The target is a phenylacetic acid degradation protein from Hyphomonadaceae, possibly a single domain of it, and the binder is an antibody Fv.

Target sequence: MTAMTARVRFDGRQEFANPAGYVQGGFLSAMLDDTMGMLAAVKMKGRAMPSTIDLHTTFVRPVRVGEIEVAARIRNVGRQIIFADAVLFDKRGKEAARSLASLAINPMKAPAK

Starting antibody: VH: QVQLKQSDAELVKPGASVKISCKASGYSYDDEVIHWVKQKPEQGLDWIGYINVSKGYVKYNEKFKDKVTLTADKSSSTASMHLNSLTSEDSAVYFCKRYEDDVGYWGQGTTLTVSS VL: DILMTQSHKFMSTSVGDRVSITCKASQDIYDDLAWYQQKPGRSPKVLIYSASKRHTGVPDRFTGSGSGTDFTLTISNVQSEDLTDYFCQQDHQLPQTFGVGTKLELK

Computed backbone of the complex, before any changes:
Amino acid sequence: MTAMTARVRFDGRQEFANPAGYVQGGFLSAMLDDTMGMLAAVKMKGRAMPSTIDLHTTFVRPVRVGEIEVAARIRNVGRQIIFADAVLFDKRGKEAARSLASLAINPMKAPAK
Amino acid sequence: QVQLKQSDAELVKPGASVKISCKASGYSYDDEVIHWVKQKPEQGLDWIGYINVSKGYVKYNEKFKDKVTLTADKSSSTASMHLNSLTSEDSAVYFCKRYEDDVGYWGQGTTLTVSS
Amino acid sequence: DILMTQSHKFMSTSVGDRVSITCKASQDIYDDLAWYQQKPGRSPKVLIYSASKRHTGVPDRFTGSGSGTDFTLTISNVQSEDLTDYFCQQDHQLPQTFGVGTKLELK
């Protein structure tokens, strides 16, 4: 299977950080999920709005405020489910988190989120 | 502590290509990232990009994306920078560097001279 | 790109003096600033990381201060070996960017 990929830059802002200046894991998971969801939506060419069914995130090192980059790829496109994974890199290029996700394929009708 | 050893100085002709290497030695964690920096006298320092050695993930400064290709060999802990279509503007000292606990450690530098 | 400005390319001082080298960022970089010393023909050597943290083995006379956009490297009791180049670097956003450097000279 030929993988489809995306790279998205995020600003790891202080508002997302704990008092020690580390971006909270929930926001990191949201960046990973958003990137995979956007990639899945692009893969469907606007015919469907993918919805995350599950998201499994592994945190491997803390992330300071600053630049964050997420690289996502489509692993498989089934009839009803898209499987994707993603890696989150800190401002120095080190892997700080990774995720696996499955996304339901929902046919496009009225705008839905 | 980790030491970075770069390849020897190069004297090359305009239009040629060159590969500058950077080998990490000493204790290292499995998530090695090598950054590259160009230094010209009087023009200061320019960040070129990085390569995440284990993931093969590369990020370029837009200024260098058509000039530079970064590669790595995980088994030898060696990162390499390939510069193409050399001109006199590429004459500089090139450094690799890595981070450990927020501290940037630099290689000794590789002088590239592009001369006709 | 984040512009790093060192307003003085040269500064004159005497052995034993106190000197302060400044660096300004064009936007908030929090504490993501490092100070490097570089002697002619050599690679940069880290003095200060995270704006104010002294690297192991760096003499106590080197002090980093500031946060946000305004940063200072202070050298107290200047020694003859300190009469060389100093530059700042931000790594808050890519590309990493550098000050043009300040050369510390004997008056």

The site combines target strand residues, including R7, E67, E69 and F89, with loops carrying R61, R64, V65 and K91 through E95. Numbering is sequential along each chain. All structures and binding effects here are model predictions, not experimental findings.

## Step 1: Heavy-chain 32, light-chain 30 and 94

Problem: What happens with heavy-chain E32L and light-chain Y30S/L94K? E32 has no steady contact, Y30 rests against target Q14 and V65, and L94 against E67.

Solution: Predicted affinity is higher, making this the current lead. L32 stays clear, S30 grazes V65, and the new lysine forms a salt bridge with target E67. That pairing may help, but no change is tested alone.

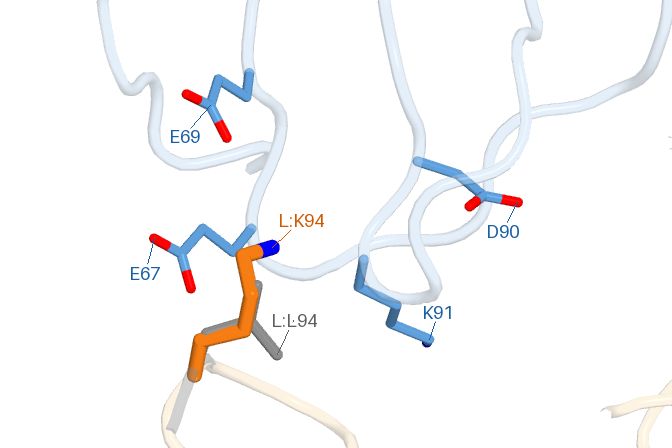
Light-chain L94K near target E67 and K91, with the old side chain gray, the new one orange and target residues blue. Throughout, dashed lines are the polar contacts of just the one model drawn; the description keeps to bonds found in a majority of the models.

## Step 2: Light-chain 53

Problem: In CDR-L2, K53 makes no lasting target contact. Does light-chain K53N matter?

Solution: The prediction is about level, so the current lead stays. The asparagine also makes no steady contact, probably explaining the indifference.

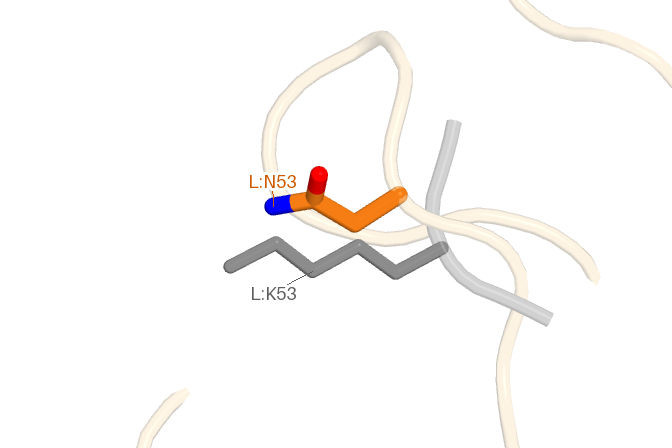
Light-chain K53N, with no target residue close enough to draw.

## Step 3: Heavy-chain 99

Problem: In CDR-H3, Y99 lies against target R92, and its backbone hydrogen-bonds to target K94. What does heavy-chain Y99V do?

Solution: Predicted affinity hardly moves, and tyrosine stays. Valine preserves both interactions, suggesting the ring is dispensable.

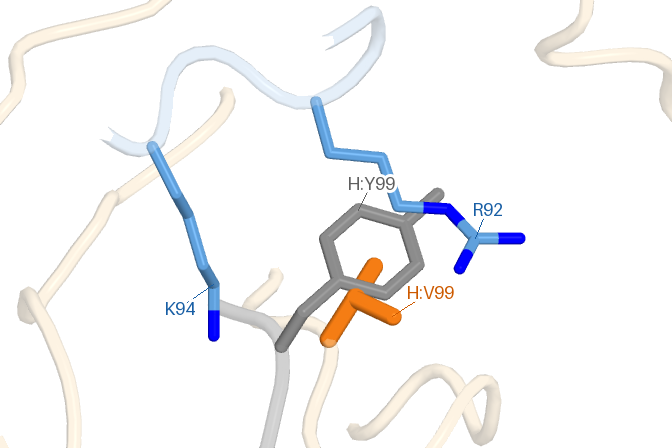
Heavy-chain Y99V beside target R92 and K94.

## Step 4: Heavy-chain 99, light-chain 30 and 91

Problem: How does heavy-chain Y99F fare with light-chain S30D/D91L? Y99 contacts target R92 and K94, S30 brushes V65, and D91 forms a salt bridge with R92.

Solution: The variant is inferior by the score and is dropped. F99 keeps the tyrosine's contacts and D30 only skims the target. R92 loses its salt bridges to both light-chain D91 and heavy-chain D102, a plausible but unisolated cause.

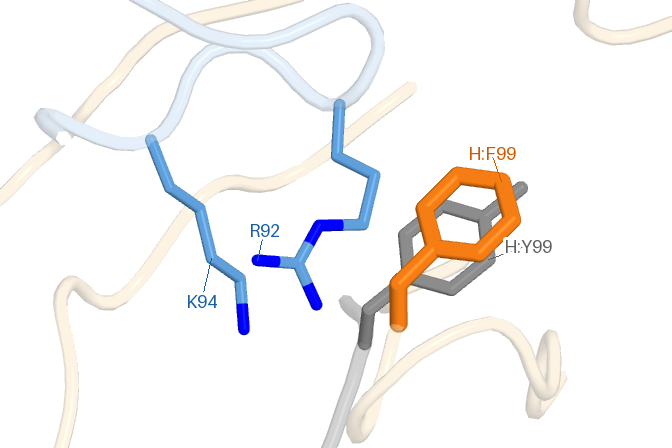
Heavy-chain Y99F beside target R92 and K94.

## Step 5: Heavy-chain 35, 57 and 99

Problem: H35 and Y99 touch target R92, H35 also hydrogen-bonding to its backbone, while Y57 covers target R7, A71 and F89. What follows from heavy-chain H35F/Y57S/Y99R?

Solution: It comes out far behind in the prediction and is discarded. No reliable binding arrangement emerges, so contacts cannot show which change is responsible.

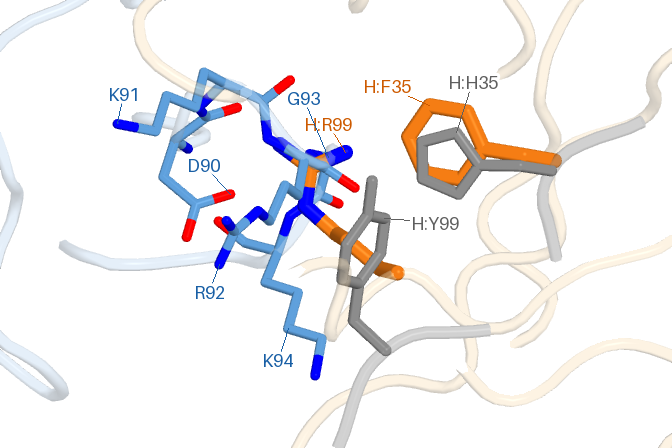
Heavy-chain Y99R and H35F laid onto the earlier design's pose, near target D90 through K94.

## Step 6: Heavy-chain 33

Problem: In CDR-H1, V33 sits against target G93 and K94. What about heavy-chain V33Q?

Solution: Predicted affinity is lower, so valine remains. Glutamine touches the same residues, but heavy-chain D30 loses its salt bridges to target R61 and K94. The longer side chain may unsettle the loop.

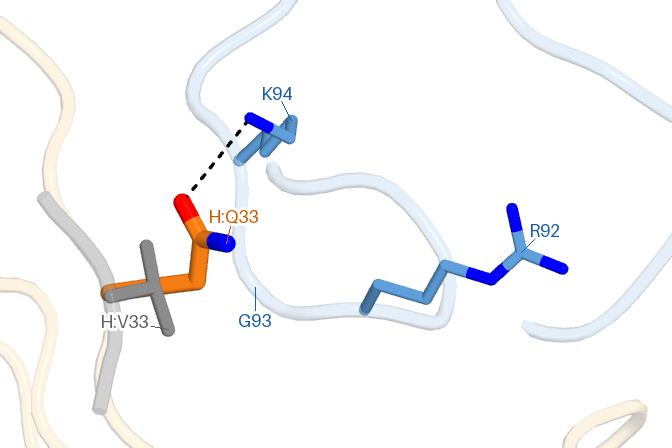
Heavy-chain V33Q beside target R92, G93 and K94.

## Step 7: Heavy-chain 56

Problem: In CDR-H2, G56 has no steady target contact. Does heavy-chain G56D make a difference?

Solution: It is superior by the score and becomes the current lead. The aspartate makes no steady contact either, though neighboring heavy-chain K55 now reaches target F89. Replacing flexible glycine may settle the loop, but the contacts offer no direct explanation.

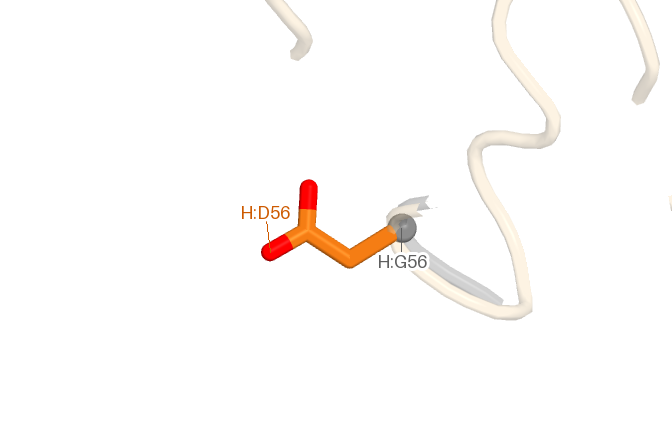
Heavy-chain G56D, with no target residue within drawing range.

## Step 8: Light-chain 32

Problem: In CDR-L1, D32 forms a salt bridge with target K91. What is the effect of light-chain D32E?

Solution: The change comes out behind in the prediction and is not kept. Glutamate retains the bridge and also touches target V65. No lost contact accounts for this, though the extra length may fit poorly.

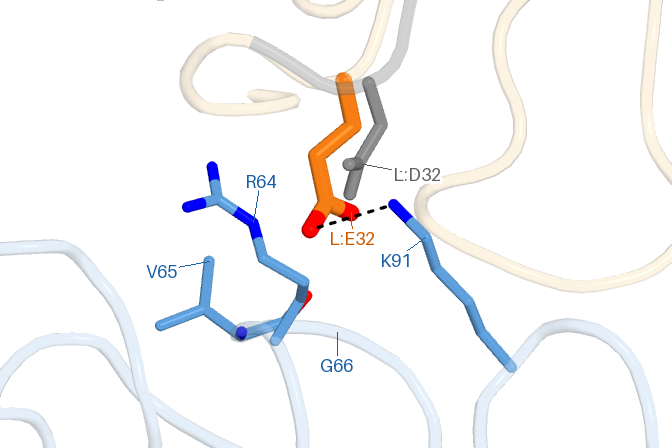
Light-chain D32E near target R64, V65 and K91.

## Step 9: Light-chain 94

Problem: This CDR-L3 lysine holds target E67 by a salt bridge and a backbone hydrogen bond. How does light-chain K94N compare?

Solution: Predicted affinity is higher, and this becomes the current lead. Asparagine keeps the backbone bond and adds hydrogen bonds to target E67 and the backbone of K91, while heavy-chain K59 takes over the salt bridge. A short amide, able to donate and accept hydrogen bonds, seems well suited here.

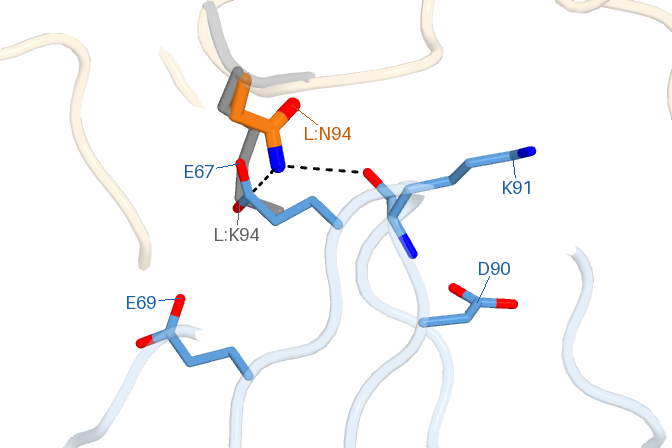
Light-chain K94N near target E67 and K91.

## Step 10: Heavy-chain 57

Problem: Y57 hydrogen-bonds to target R7 and E69 and spreads across A71 and F89. What does heavy-chain Y57S do alone?

Solution: Serine is inferior by the score, so tyrosine stays. The small side chain still reaches R7 and F89 but loses E69 and A71, and heavy-chain V58 loses its backbone bond to R7. The ring's reach probably matters on these strands.

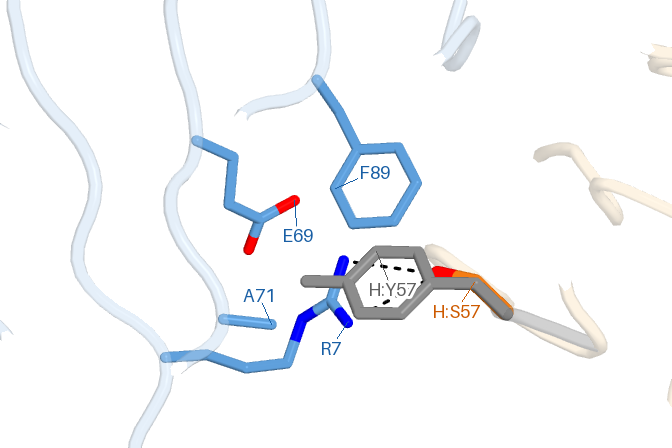
Heavy-chain Y57S near target R7, E69, A71 and F89.

## Step 11: Heavy-chain 50 and 59, light-chain 91

Problem: Y50 touches target R92 and G93, K59 pairs with target E67 and E69, and D91 pairs with R92. What comes of heavy-chain Y50F/K59L with light-chain D91R?

Solution: Predicted affinity is much lower, and the current lead stands. F50 touches only G93, L59 cannot form salt bridges, and the new arginine merely grazes target K91. Lost charge pairing is a likely cause, though the changes cannot be separated.

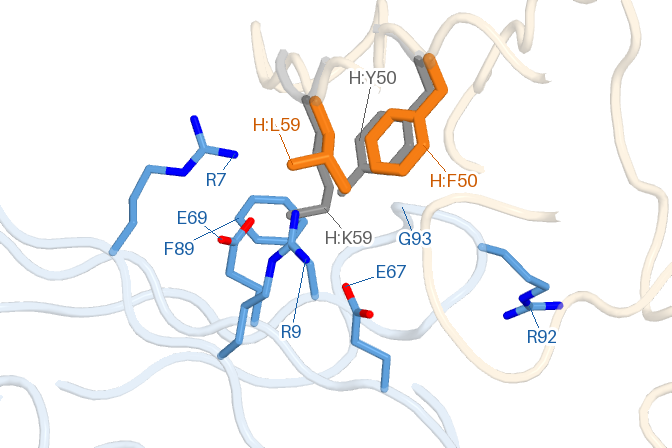
Heavy-chain K59L and Y50F near target E67, E69, R92 and G93.

## Step 12: Heavy-chain 102

Problem: In CDR-H3, D102 forms a salt bridge with target R92. Where does heavy-chain D102E land?

Solution: It ties roughly by the score and is not adopted. Glutamate touches R92 without the bridge, perhaps tolerable because light-chain D91 still supplies one.

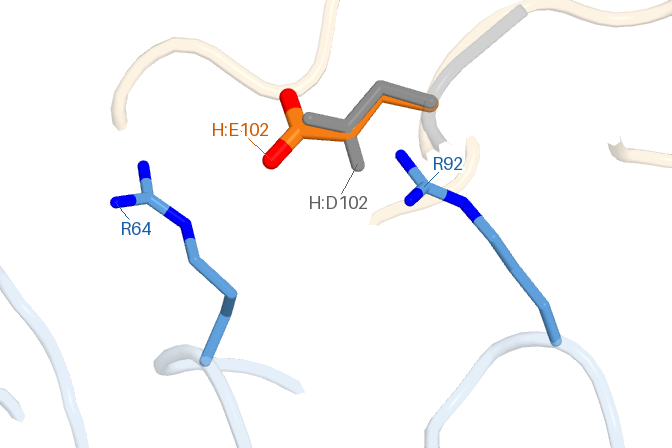
Heavy-chain D102E near target R64 and R92.

## Step 13: Light-chain 32

Problem: D32 still pairs with target K91. What happens with light-chain D32S?

Solution: Predicted affinity is essentially unchanged, and aspartate remains. Serine replaces the salt bridge with a hydrogen bond. Taken with step 8, this suggests that shortness matters more than charge here.

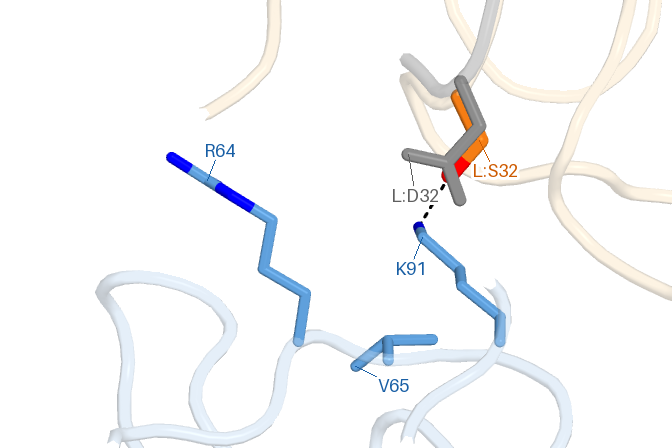
Light-chain D32S near target R64, V65 and K91.

## Step 14: Light-chain 30, 93 and 94

Problem: S30 skims target V65, Q93 skims E67, and N94 hydrogen-bonds to E67 and K91. How does light-chain S30D/Q93V/N94L perform?

Solution: It falls far behind in the prediction and is set aside. D30 gains a salt bridge with target R64, and V93 stays marginal. Leucine loses the asparagine's side-chain hydrogen bonds, and heavy-chain K59 loses its bridge to E67. Those losses may dominate, but no change is isolated.

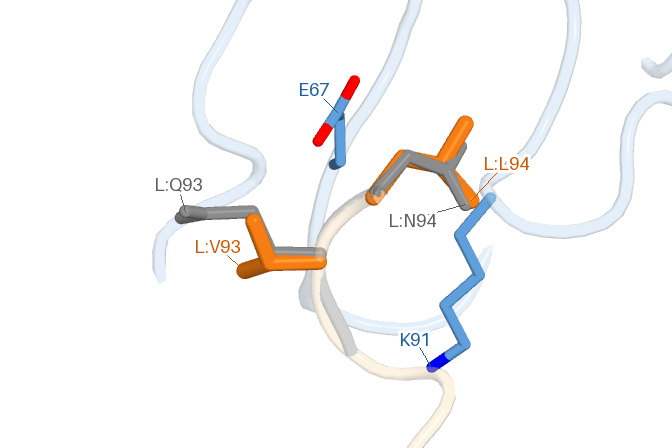
Light-chain N94L and Q93V near target E67 and K91.

## Step 15: Heavy-chain 99

Problem: Y99 still lies against target R92, with its backbone bonded to target K94. What does heavy-chain Y99K bring?

Solution: Predicted affinity is lower, so the change is dropped. Lysine keeps both contacts but puts positive charge beside R92, which loses its packing against heavy-chain H35 and Y50. Since neutral valine is tolerated, repulsion is the likely reason.

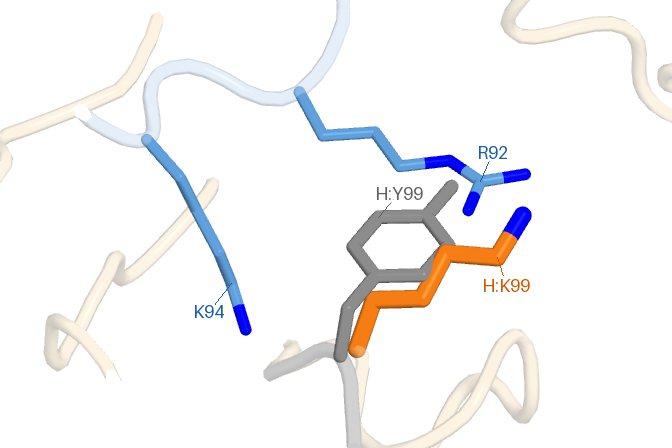
Heavy-chain Y99K beside target R92 and K94.

## What this target wants

The best design comes from step 9 and carries heavy-chain E32L/G56D and light-chain Y30S/L94N. Its predicted affinity is far higher than the starting antibody's.

Final antibody: VH: QVQLKQSDAELVKPGASVKISCKASGYSYDDLVIHWVKQKPEQGLDWIGYINVSKDYVKYNEKFKDKVTLTADKSSSTASMHLNSLTSEDSAVYFCKRYEDDVGYWGQGTTLTVSS VL: DILMTQSHKFMSTSVGDRVSITCKASQDISDDLAWYQQKPGRSPKVLIYSASKRHTGVPDRFTGSGSGTDFTLTISNVQSEDLTDYFCQQDHQNPQTFGVGTKLELK

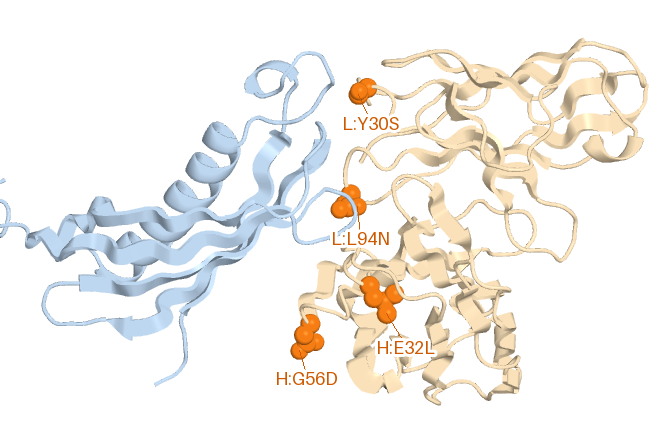
The final complex, with the target pale blue, the binder pale orange and side chains differing from the start as orange spheres.

Around target R92, the predictions favor an uncharged heavy-chain 99 and a nearby acid, probably light-chain D91. Heavy-chain H35 and Y50 also contact R92, but like D91 they are changed only in combinations. Along the same target loop, compact residues are preferred: valine at heavy-chain 33, and aspartate or serine at light-chain 32.

On the target strands, the predictions favor tyrosine at heavy-chain 57 and asparagine at light-chain 94, with heavy-chain K59 pairing with target E67 and E69. Just outside the contacts, aspartate is preferred to glycine at heavy-chain 56.

They disfavor positive charge beside target R92, longer side chains at heavy-chain 33 or light-chain 32, shrinking heavy-chain Y57, and combinations that trade the polar partners of target E67 and R92 for hydrophobic ones.